Biochemist: The nanobody covers a stretch of helices and the C-terminal tail on an archaeal ArnR1-like winged helix-turn-helix domain-containing protein.

The target is METRRSKLEIYLEVLKIVKGGTDKPTRIMYQANISWQPLMKILSSMVSQELIEEIDMTSGGRRRDKRTSRIYVITMKGEQVIRYFKGVKDFELKDVNIPL

The starting nanobody is QVQLQESGGGSVQAGGSLTLSCAASGYTSSIILMGWFRQAPGKENEGVAAIFLIFDIITYADSVKGRFTISRDNAKDTVYLRMNSLKPEDTAIYYCASVSVSRYRRDPRHYWGQGTQVTVSS

Predicted structure:
């Protein structure tokens, strides 16, 4: 049986990887098993929505690879998104827990 | 805090179309999810459609798939429900609902609008 990750699963996996302390985008790419362009789009969206922060580590003497000069760390908002969707694989109406 | 206001309800004949709007105001940057629920007389509340705004992930109830479309306008903090091929069984009060999270709060908050009546006559 072939298992493909849903869009929600991929986004939550990236958030969880960042929460776990993997902060370099090349390492996030490998752990999440997605290509560079989709990953950079996801990270940019997450930064703009305050789920993660981008920190520029360009300091000190030697020039660094442009891919290693930025790291990503999770925010409290990002952690709350992970918690809200804990265990969800596909987004369905039964997964929406809004009490009346 | 967040306030939700529905509009666009009304009466229409079977086969007709209506578009509902839900405008969010207040601390709207905290909203991660918006959706539509409905309650017909004598029936339990039923989820109709929802969108996870952060990632534009959309889901529908089986009873409305192919007929209803949920969408959003980021510039207006507004979510729409376009309802086509309406049937008498779609008659209900339609409620907009949202979920908010933020950097400063550990628990999600839930908000509901006051509801808008949709009546589909045969």
């Amino acid at each position: 049986m072939e298992t493909r990750r849903s869009k929600l699963e991929i986004y939550l996996e990236v958030l969880k990887i960042v929460k776990g302390g993997t902060d370099k985008p090349t390492r996030i790419m490998y752990q999440a098993n997605i290509s560079w362009q989709p990953l950079m789009k996801i990270l940019s969206s997450m930064v703009s929505q305050e789920l993660i922060e981008e920190i520029d580590m360009t300091s000190g003497g030697r020039r660094r690879d442009k891919r290693t000069s930025r790291i990503y760390v999770i925010t409290m908002k990002g952690e709350q998104v992970i918690r809200y969707f804990k265990g969800v694989k596909d987004f369905e109406l039964k997964d929406v827990n809004i009490p009346l | 805090q967040v306030q939700l206001q529905e509009s666009g309800g009304g009466s229409v004949q079977a086969g007709g179309s209506l578009t509902l709007s839900c405008a969010a105001s207040g601390y709207t940057s905290s909203i991660i999810l918006m959706g539509w629920f409905r309650q017909a007389p004598g029936k339990e509340n039923e989820g109709v459609a929802a969108i996870f705004l952060i990632f534009d992930i959309i889901t529908y109830a089986d009873s409305v798939k192919g007929r209803f479309t949920i969408s959003r306008d980021n510039a207006k903090d507004t979510v729409y429900l376009r309802m086509n091929s309406l049937k008498p069984e779609d008659t209900a009060i339609y409620y907009c609902a949202s979920v908010s999270v933020s950097r400063y709060r550990r628990d999600p908050r839930h908000y509901w609008g006051q509801g808008t009546q949709v009546t589909v006559s045969s």

What sits where?

Structural biologist: Numbering is sequential along each chain. CDR2 lies against target Lys7, Leu8, Tyr11 and Phe91, while CDR3 and nearby framework residues cover Gln80, Tyr84 and the tail from Val96 to Leu100. All structures and outcomes here come from computer prediction, not measurement.

Biochemist: Is I57V, in CDR2, a neutral change for binding?

Structural biologist: Yes, it is predicted to be neutral, so the baseline, our best design so far, stands. Valine keeps target Phe91 but loses Lys7 and Leu8, contacts that seem dispensable.

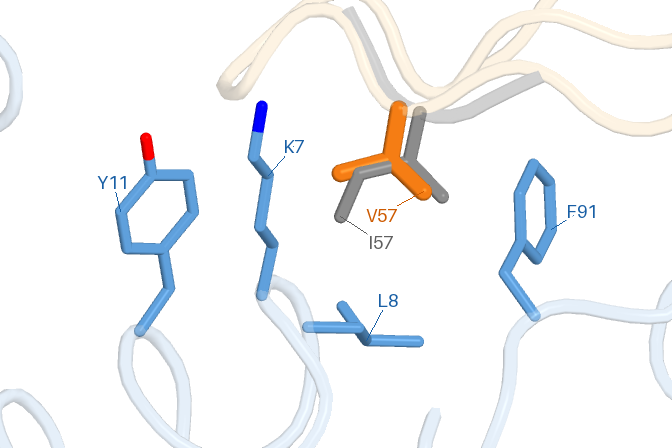
I57V near target Lys7, Leu8, Tyr11 and Phe91, with the old side chain gray, the new one orange and target residues blue. Here and below, any dashes link polar atoms that lie close in one sampled model; the text goes by what most predictions agree on, which may be fewer bonds.

Biochemist: Are A50Y in CDR2 plus A97M and H110F in CDR3 likely to reinforce the interaction?

Structural biologist: No, they are predicted to undermine it. The original residues touch target Phe91 and Asn97 to Pro99, but the variant cannot be placed reliably. Crowding is possible, though no single substitution can be blamed.

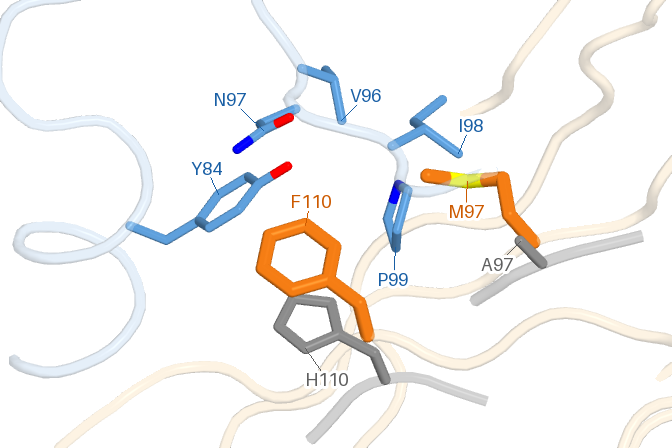
H110F and A97M near target Tyr84 and Val96 to Pro99.

Biochemist: Does V101R, in CDR3, enhance affinity over the baseline?

Structural biologist: No, predicted affinity is diminished. Valine rests against target Lys77 and Gln80, whereas arginine yields no dependable binding arrangement. A long, positive side chain may be unwelcome beside that lysine.

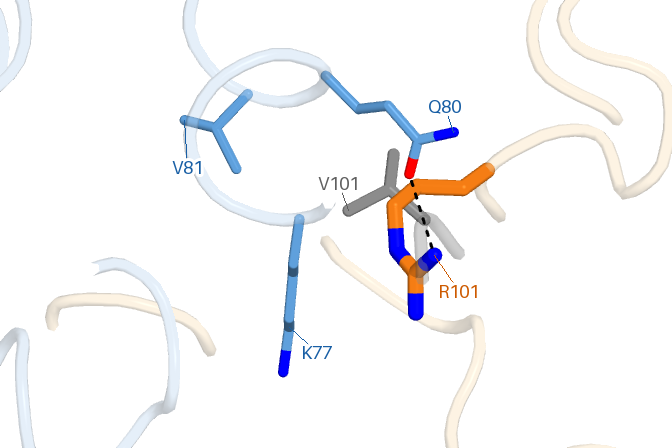
V101R near target Lys77, Gln80 and Val81.

Biochemist: Choose a label for T59I in CDR2: beneficial, detrimental or neutral.

Structural biologist: Neutral, by prediction. Isoleucine still lies against target Phe91, Glu92 and Leu93, but lacks threonine's hydrogen bond to the Phe91 backbone. New contacts from binder Ile54 and Phe55 may compensate.

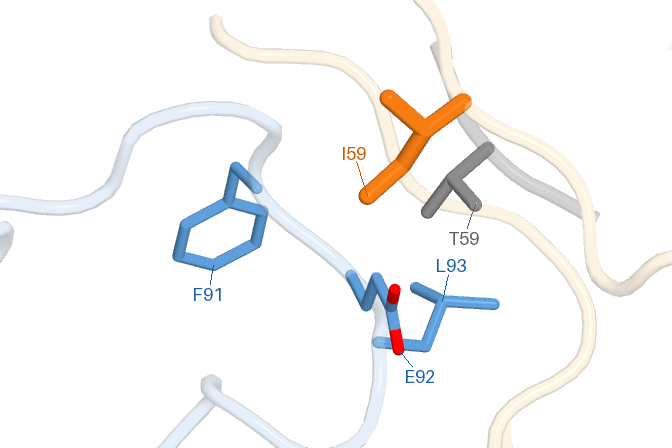
T59I near target Phe91, Glu92 and Leu93.

Biochemist: Is T59S, with S98Y and R106Q in CDR3, neutral?

Structural biologist: Yes, the combination is modelled as neutral. Ser59 keeps only target Leu93, and Tyr98 finds no lasting partner. Gln106 removes a positive charge near target Arg83, and its backbone hydrogen bond moves there from Gln80. Gains and losses may cancel.

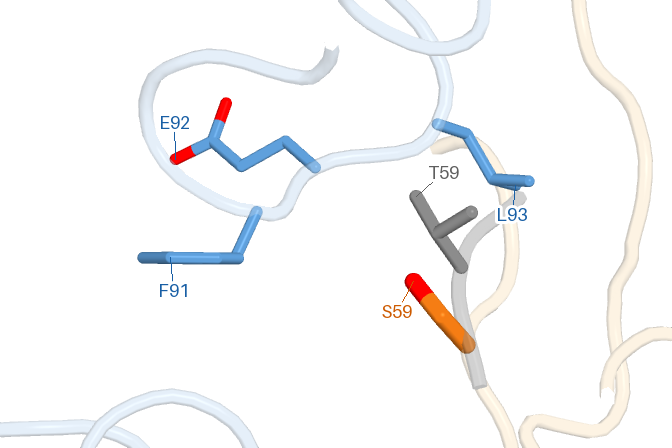
T59S near target Phe91, Glu92 and Leu93.

Biochemist: Is R105S, in CDR3, likely to reinforce the interaction?

Structural biologist: No, the prediction leaves it as is. Arginine only grazes target Gln80. The serine variant makes a backbone hydrogen bond to it, without evident benefit.

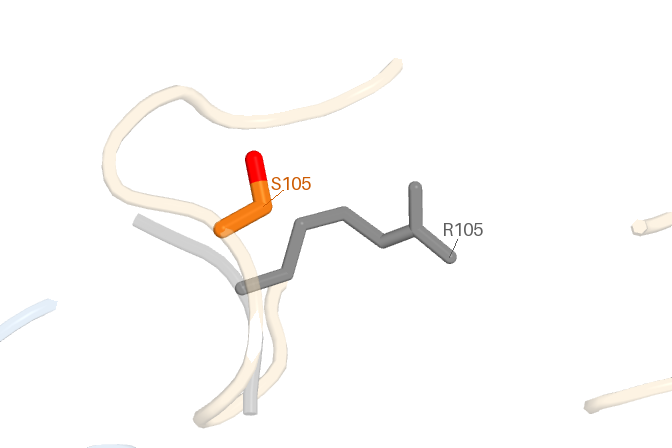
R105S, with no target residue close enough to be drawn.

Biochemist: Does I32V, in CDR1, enhance affinity?

Structural biologist: No, computed affinity is comparable. Isoleucine skims target Val81, Tyr84 and Phe85, and valine skims Lys77 and Val81, so probably little is at stake. The starting design remains the baseline.

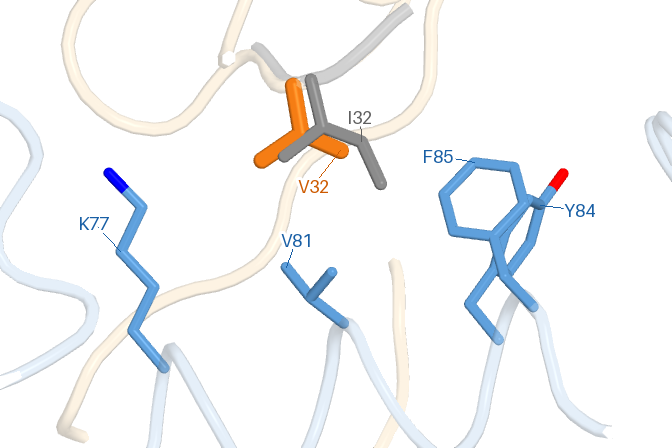
I32V near target Lys77, Val81, Tyr84 and Phe85.

Biochemist: Which label fits F55V, in CDR2?

Structural biologist: Beneficial, as predicted, and it becomes the baseline. Valine gives up target Met46 and Leu51 but keeps Tyr11 and the backbone hydrogen bond to Lys7. Binder Ile54 now reaches Tyr11, and Thr59 bonds to the target's Leu93 backbone. Removing the ring may let the loop settle.

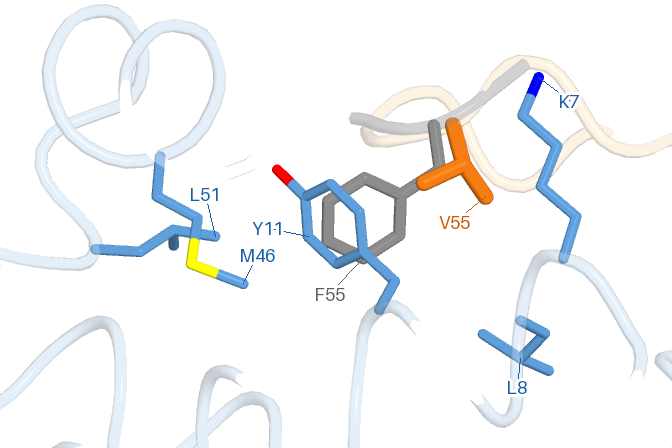
F55V near target Lys7, Leu8, Tyr11, Met46 and Leu51.

Biochemist: Is S102N, in CDR3, a neutral change?

Structural biologist: No, it is predicted to be detrimental. Ser102 makes a backbone hydrogen bond to target Gln80, while asparagine merely brushes Met76, Lys77 and Gln80. The smaller residue may suit the loop's shape here.

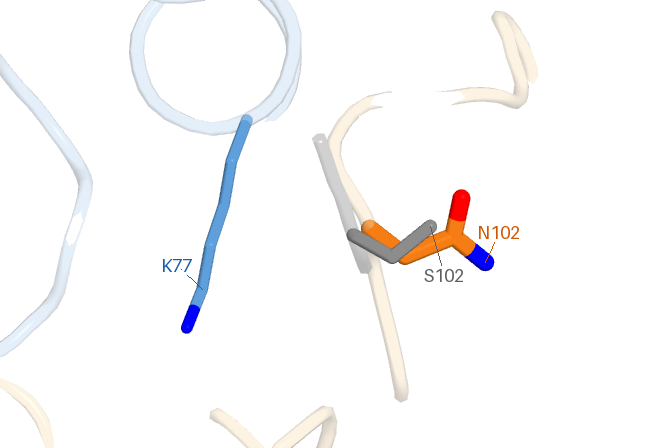
S102N near target Lys77.

Biochemist: On this baseline, is T59I likely to reinforce the interaction?

Structural biologist: No, this time it is expected to undermine it. Isoleucine loses target Glu92 and the hydrogen bond to the Leu93 backbone, and binder Val55 loses its bond to Lys7. The hydroxyl's value apparently depends on how the rest of CDR2 sits.

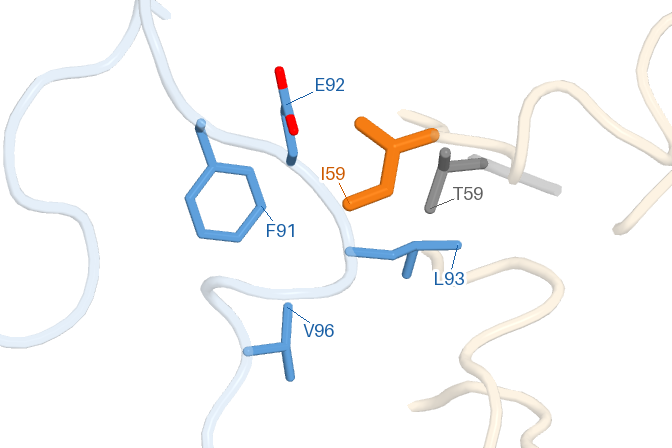
T59I near target Phe91, Glu92, Leu93 and Val96.

Biochemist: Does H110Q enhance affinity?

Structural biologist: No, it is diminished in the prediction. Histidine lies on target Ile98 and Pro99, but glutamine holds only Ile98. A flat ring probably covers this nonpolar pair better than a flexible amide.

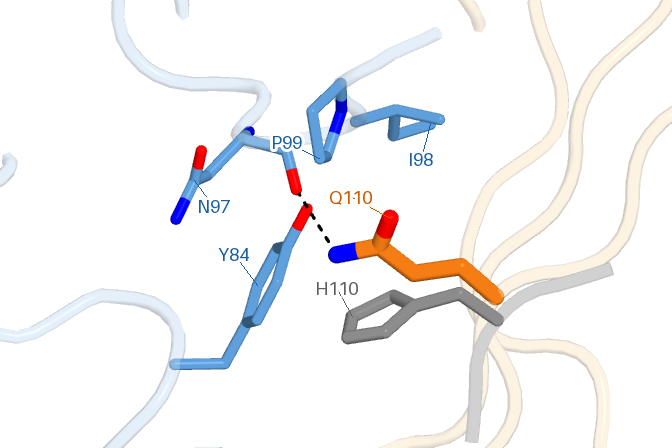
H110Q near target Tyr84, Asn97, Ile98 and Pro99.

Biochemist: How would you label I57Y?

Structural biologist: Detrimental, according to the prediction. Tyrosine keeps target Leu8 but trades Phe91 for Ser6, and binder Thr59 loses its bond to Leu93. Since the tolerated valine keeps Phe91, a compact side chain against that ring seems preferable.

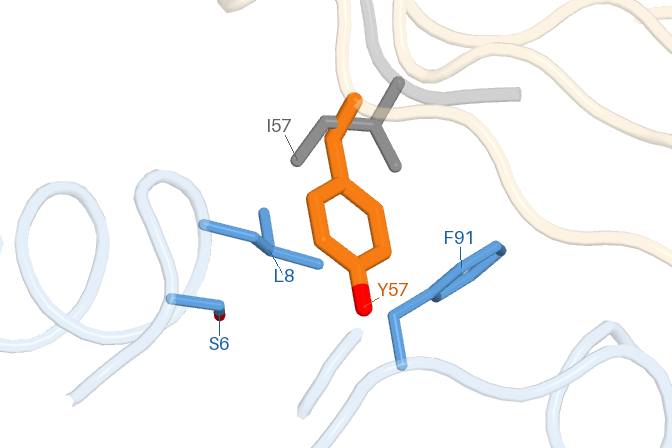
I57Y near target Ser6, Leu8 and Phe91.

Biochemist: Is L33Q, in CDR1, neutral?

Structural biologist: No, it is predicted to be strongly detrimental. Leucine nestles against target Phe91 and Val96. Glutamine keeps Phe91 and gains a hydrogen bond to Tyr84, but loses Val96. That bond probably cannot repay the cost of putting an amide in a greasy site.

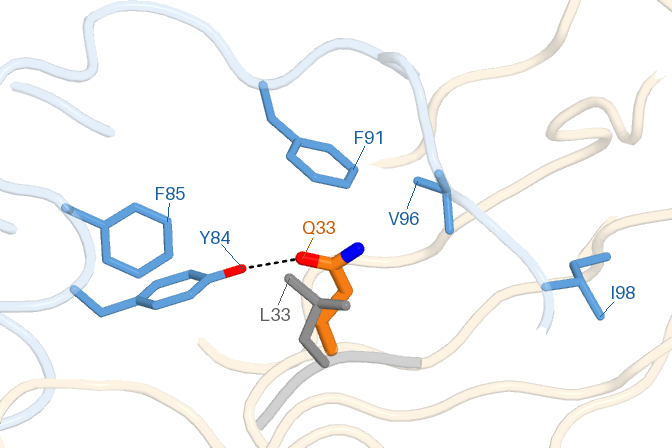
L33Q near target Tyr84, Phe85, Phe91, Val96 and Ile98.

Biochemist: Is H110Y likely to reinforce the interaction?

Structural biologist: Yes, the predicted gain is large, and this becomes the baseline. Tyrosine touches the same target Ile98 and Pro99, while binder Ala50 shifts from Phe91 to Val96. Those contacts hardly explain the gain, though a broader ring may cover the tail better. The earlier phenylalanine came with other substitutions, so it does not test that idea.

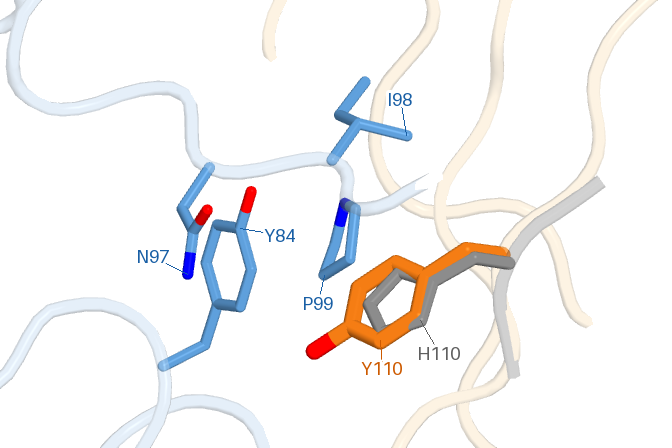
H110Y near target Tyr84, Asn97, Ile98 and Pro99.

Biochemist: Do I51M, V55L and I58T, all in CDR2, enhance affinity?

Structural biologist: Yes, modelled affinity is enhanced, and all three join the baseline. Leu55 keeps valine's contacts and adds packing against target Lys7 and Leu8. Positions 51 and 58 only graze Phe91, before and after. Leucine is a plausible contributor, but the credit belongs to the set.

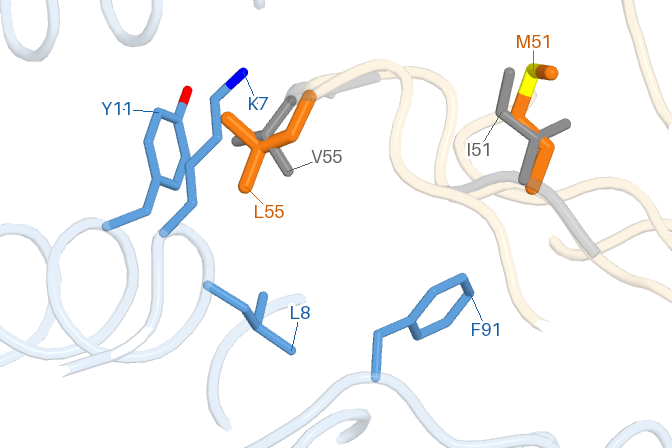
V55L and I51M near target Lys7, Leu8, Tyr11 and Phe91.

Biochemist: What label does L33N get?

Structural biologist: Strongly detrimental, by prediction. Like glutamine, asparagine keeps target Phe91, bonds to Tyr84 and loses Val96. It is close to leucine in size, so polarity is the likelier problem.

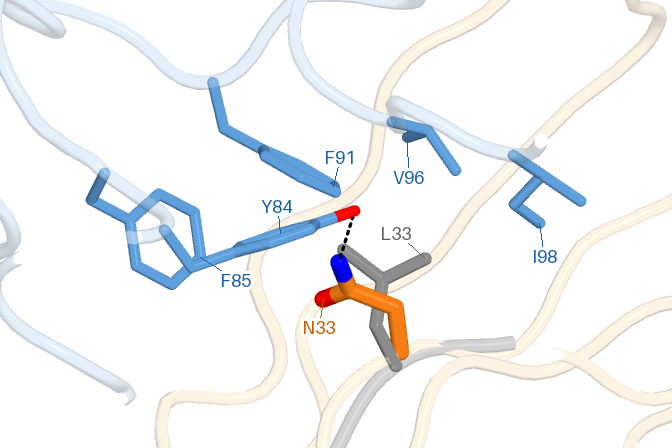
L33N near target Tyr84, Phe85, Phe91, Val96 and Ile98.

Biochemist: Is the reversal Y110H neutral?

Structural biologist: No, it is computed to be detrimental. Both rings touch target Ile98 and Pro99, so the preference for tyrosine holds without a change of partners to explain it.

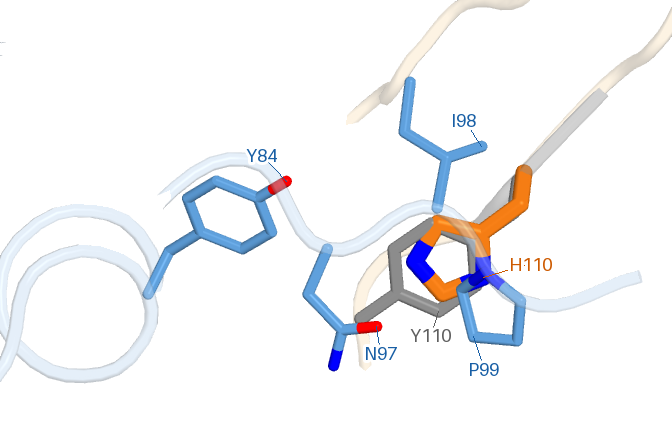
Y110H near target Tyr84, Asn97, Ile98 and Pro99.

Biochemist: Is L55F likely to reinforce the interaction?

Structural biologist: No, it is predicted to undermine it severely. Phenylalanine keeps target Tyr11 and the backbone bond to Lys7, but exchanges packing on Lys7 and Leu8 for Met46. Binder Ile54 loses Tyr11, which it gained when the ring was first removed. Again, the ring seems to displace its neighbor.

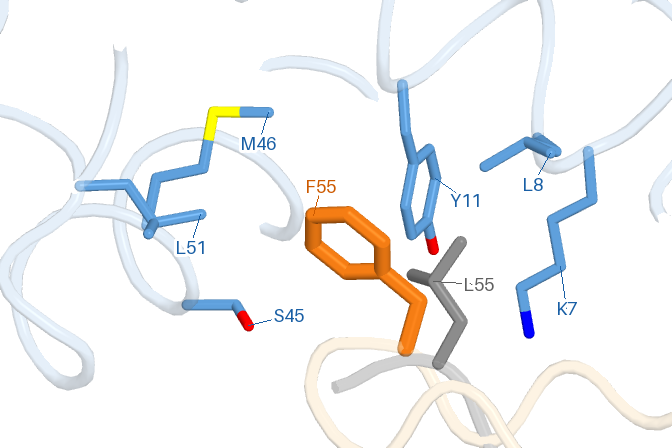
L55F near target Lys7, Leu8, Tyr11, Ser45, Met46 and Leu51.

Biochemist: Does Y110L enhance affinity?

Structural biologist: No, expected affinity is diminished. Leucine still touches target Ile98 and Pro99, so hydrophobic contact alone seems insufficient. Tyrosine's breadth, its hydroxyl or both may matter.

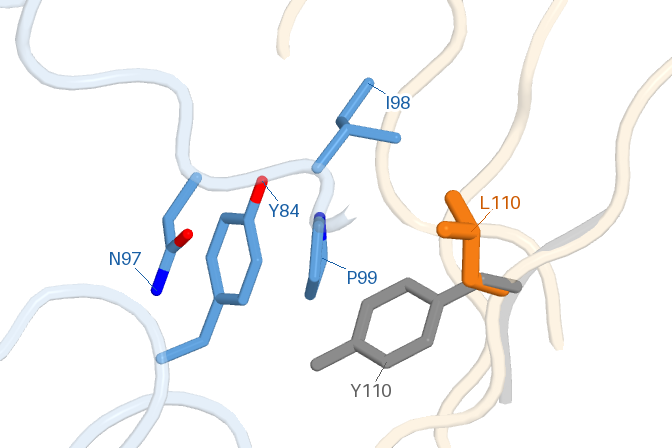
Y110L near target Tyr84, Asn97, Ile98 and Pro99.

Biochemist: Which design is best overall?

Structural biologist: The one carrying I51M, F55L, I58T and H110Y. It is predicted to bind far better than the start, with a confidently modelled interface.

Its sequence is QVQLQESGGGSVQAGGSLTLSCAASGYTSSIILMGWFRQAPGKENEGVAAMFLILDITTYADSVKGRFTISRDNAKDTVYLRMNSLKPEDTAIYYCASVSVSRYRRDPRYYWGQGTQVTVSS

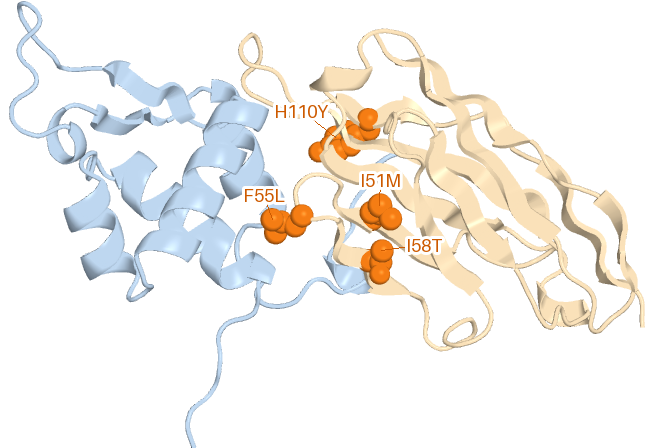
The final complex, with the target pale blue, the binder pale orange and side chains that differ from the start as orange spheres.

Biochemist: What does this target want from a binder?

Structural biologist: The predictions favor nonpolar coverage edged with backbone hydrogen bonds. Target Phe91 and Val96 suit binder Leu33, with Phe52 and a compact isoleucine or valine at 57 also against Phe91. Target Lys7, Leu8 and Tyr11 suit a branched aliphatic residue at binder position 55. On the tail, Ile98 and Pro99 prefer tyrosine at 110, alongside binder Trp112.

Among polar contacts, the predictions favor keeping binder Thr59 against the target backbone at Phe91 and Leu93, and small residues, Val101 and Ser102, by target Gln80. Binder Arg103 also forms a salt bridge with target Glu53, though no variant tests it. They disfavor amides at binder positions 33, 102 and 110, aromatic rings at 55 and 57, and arginine at 101.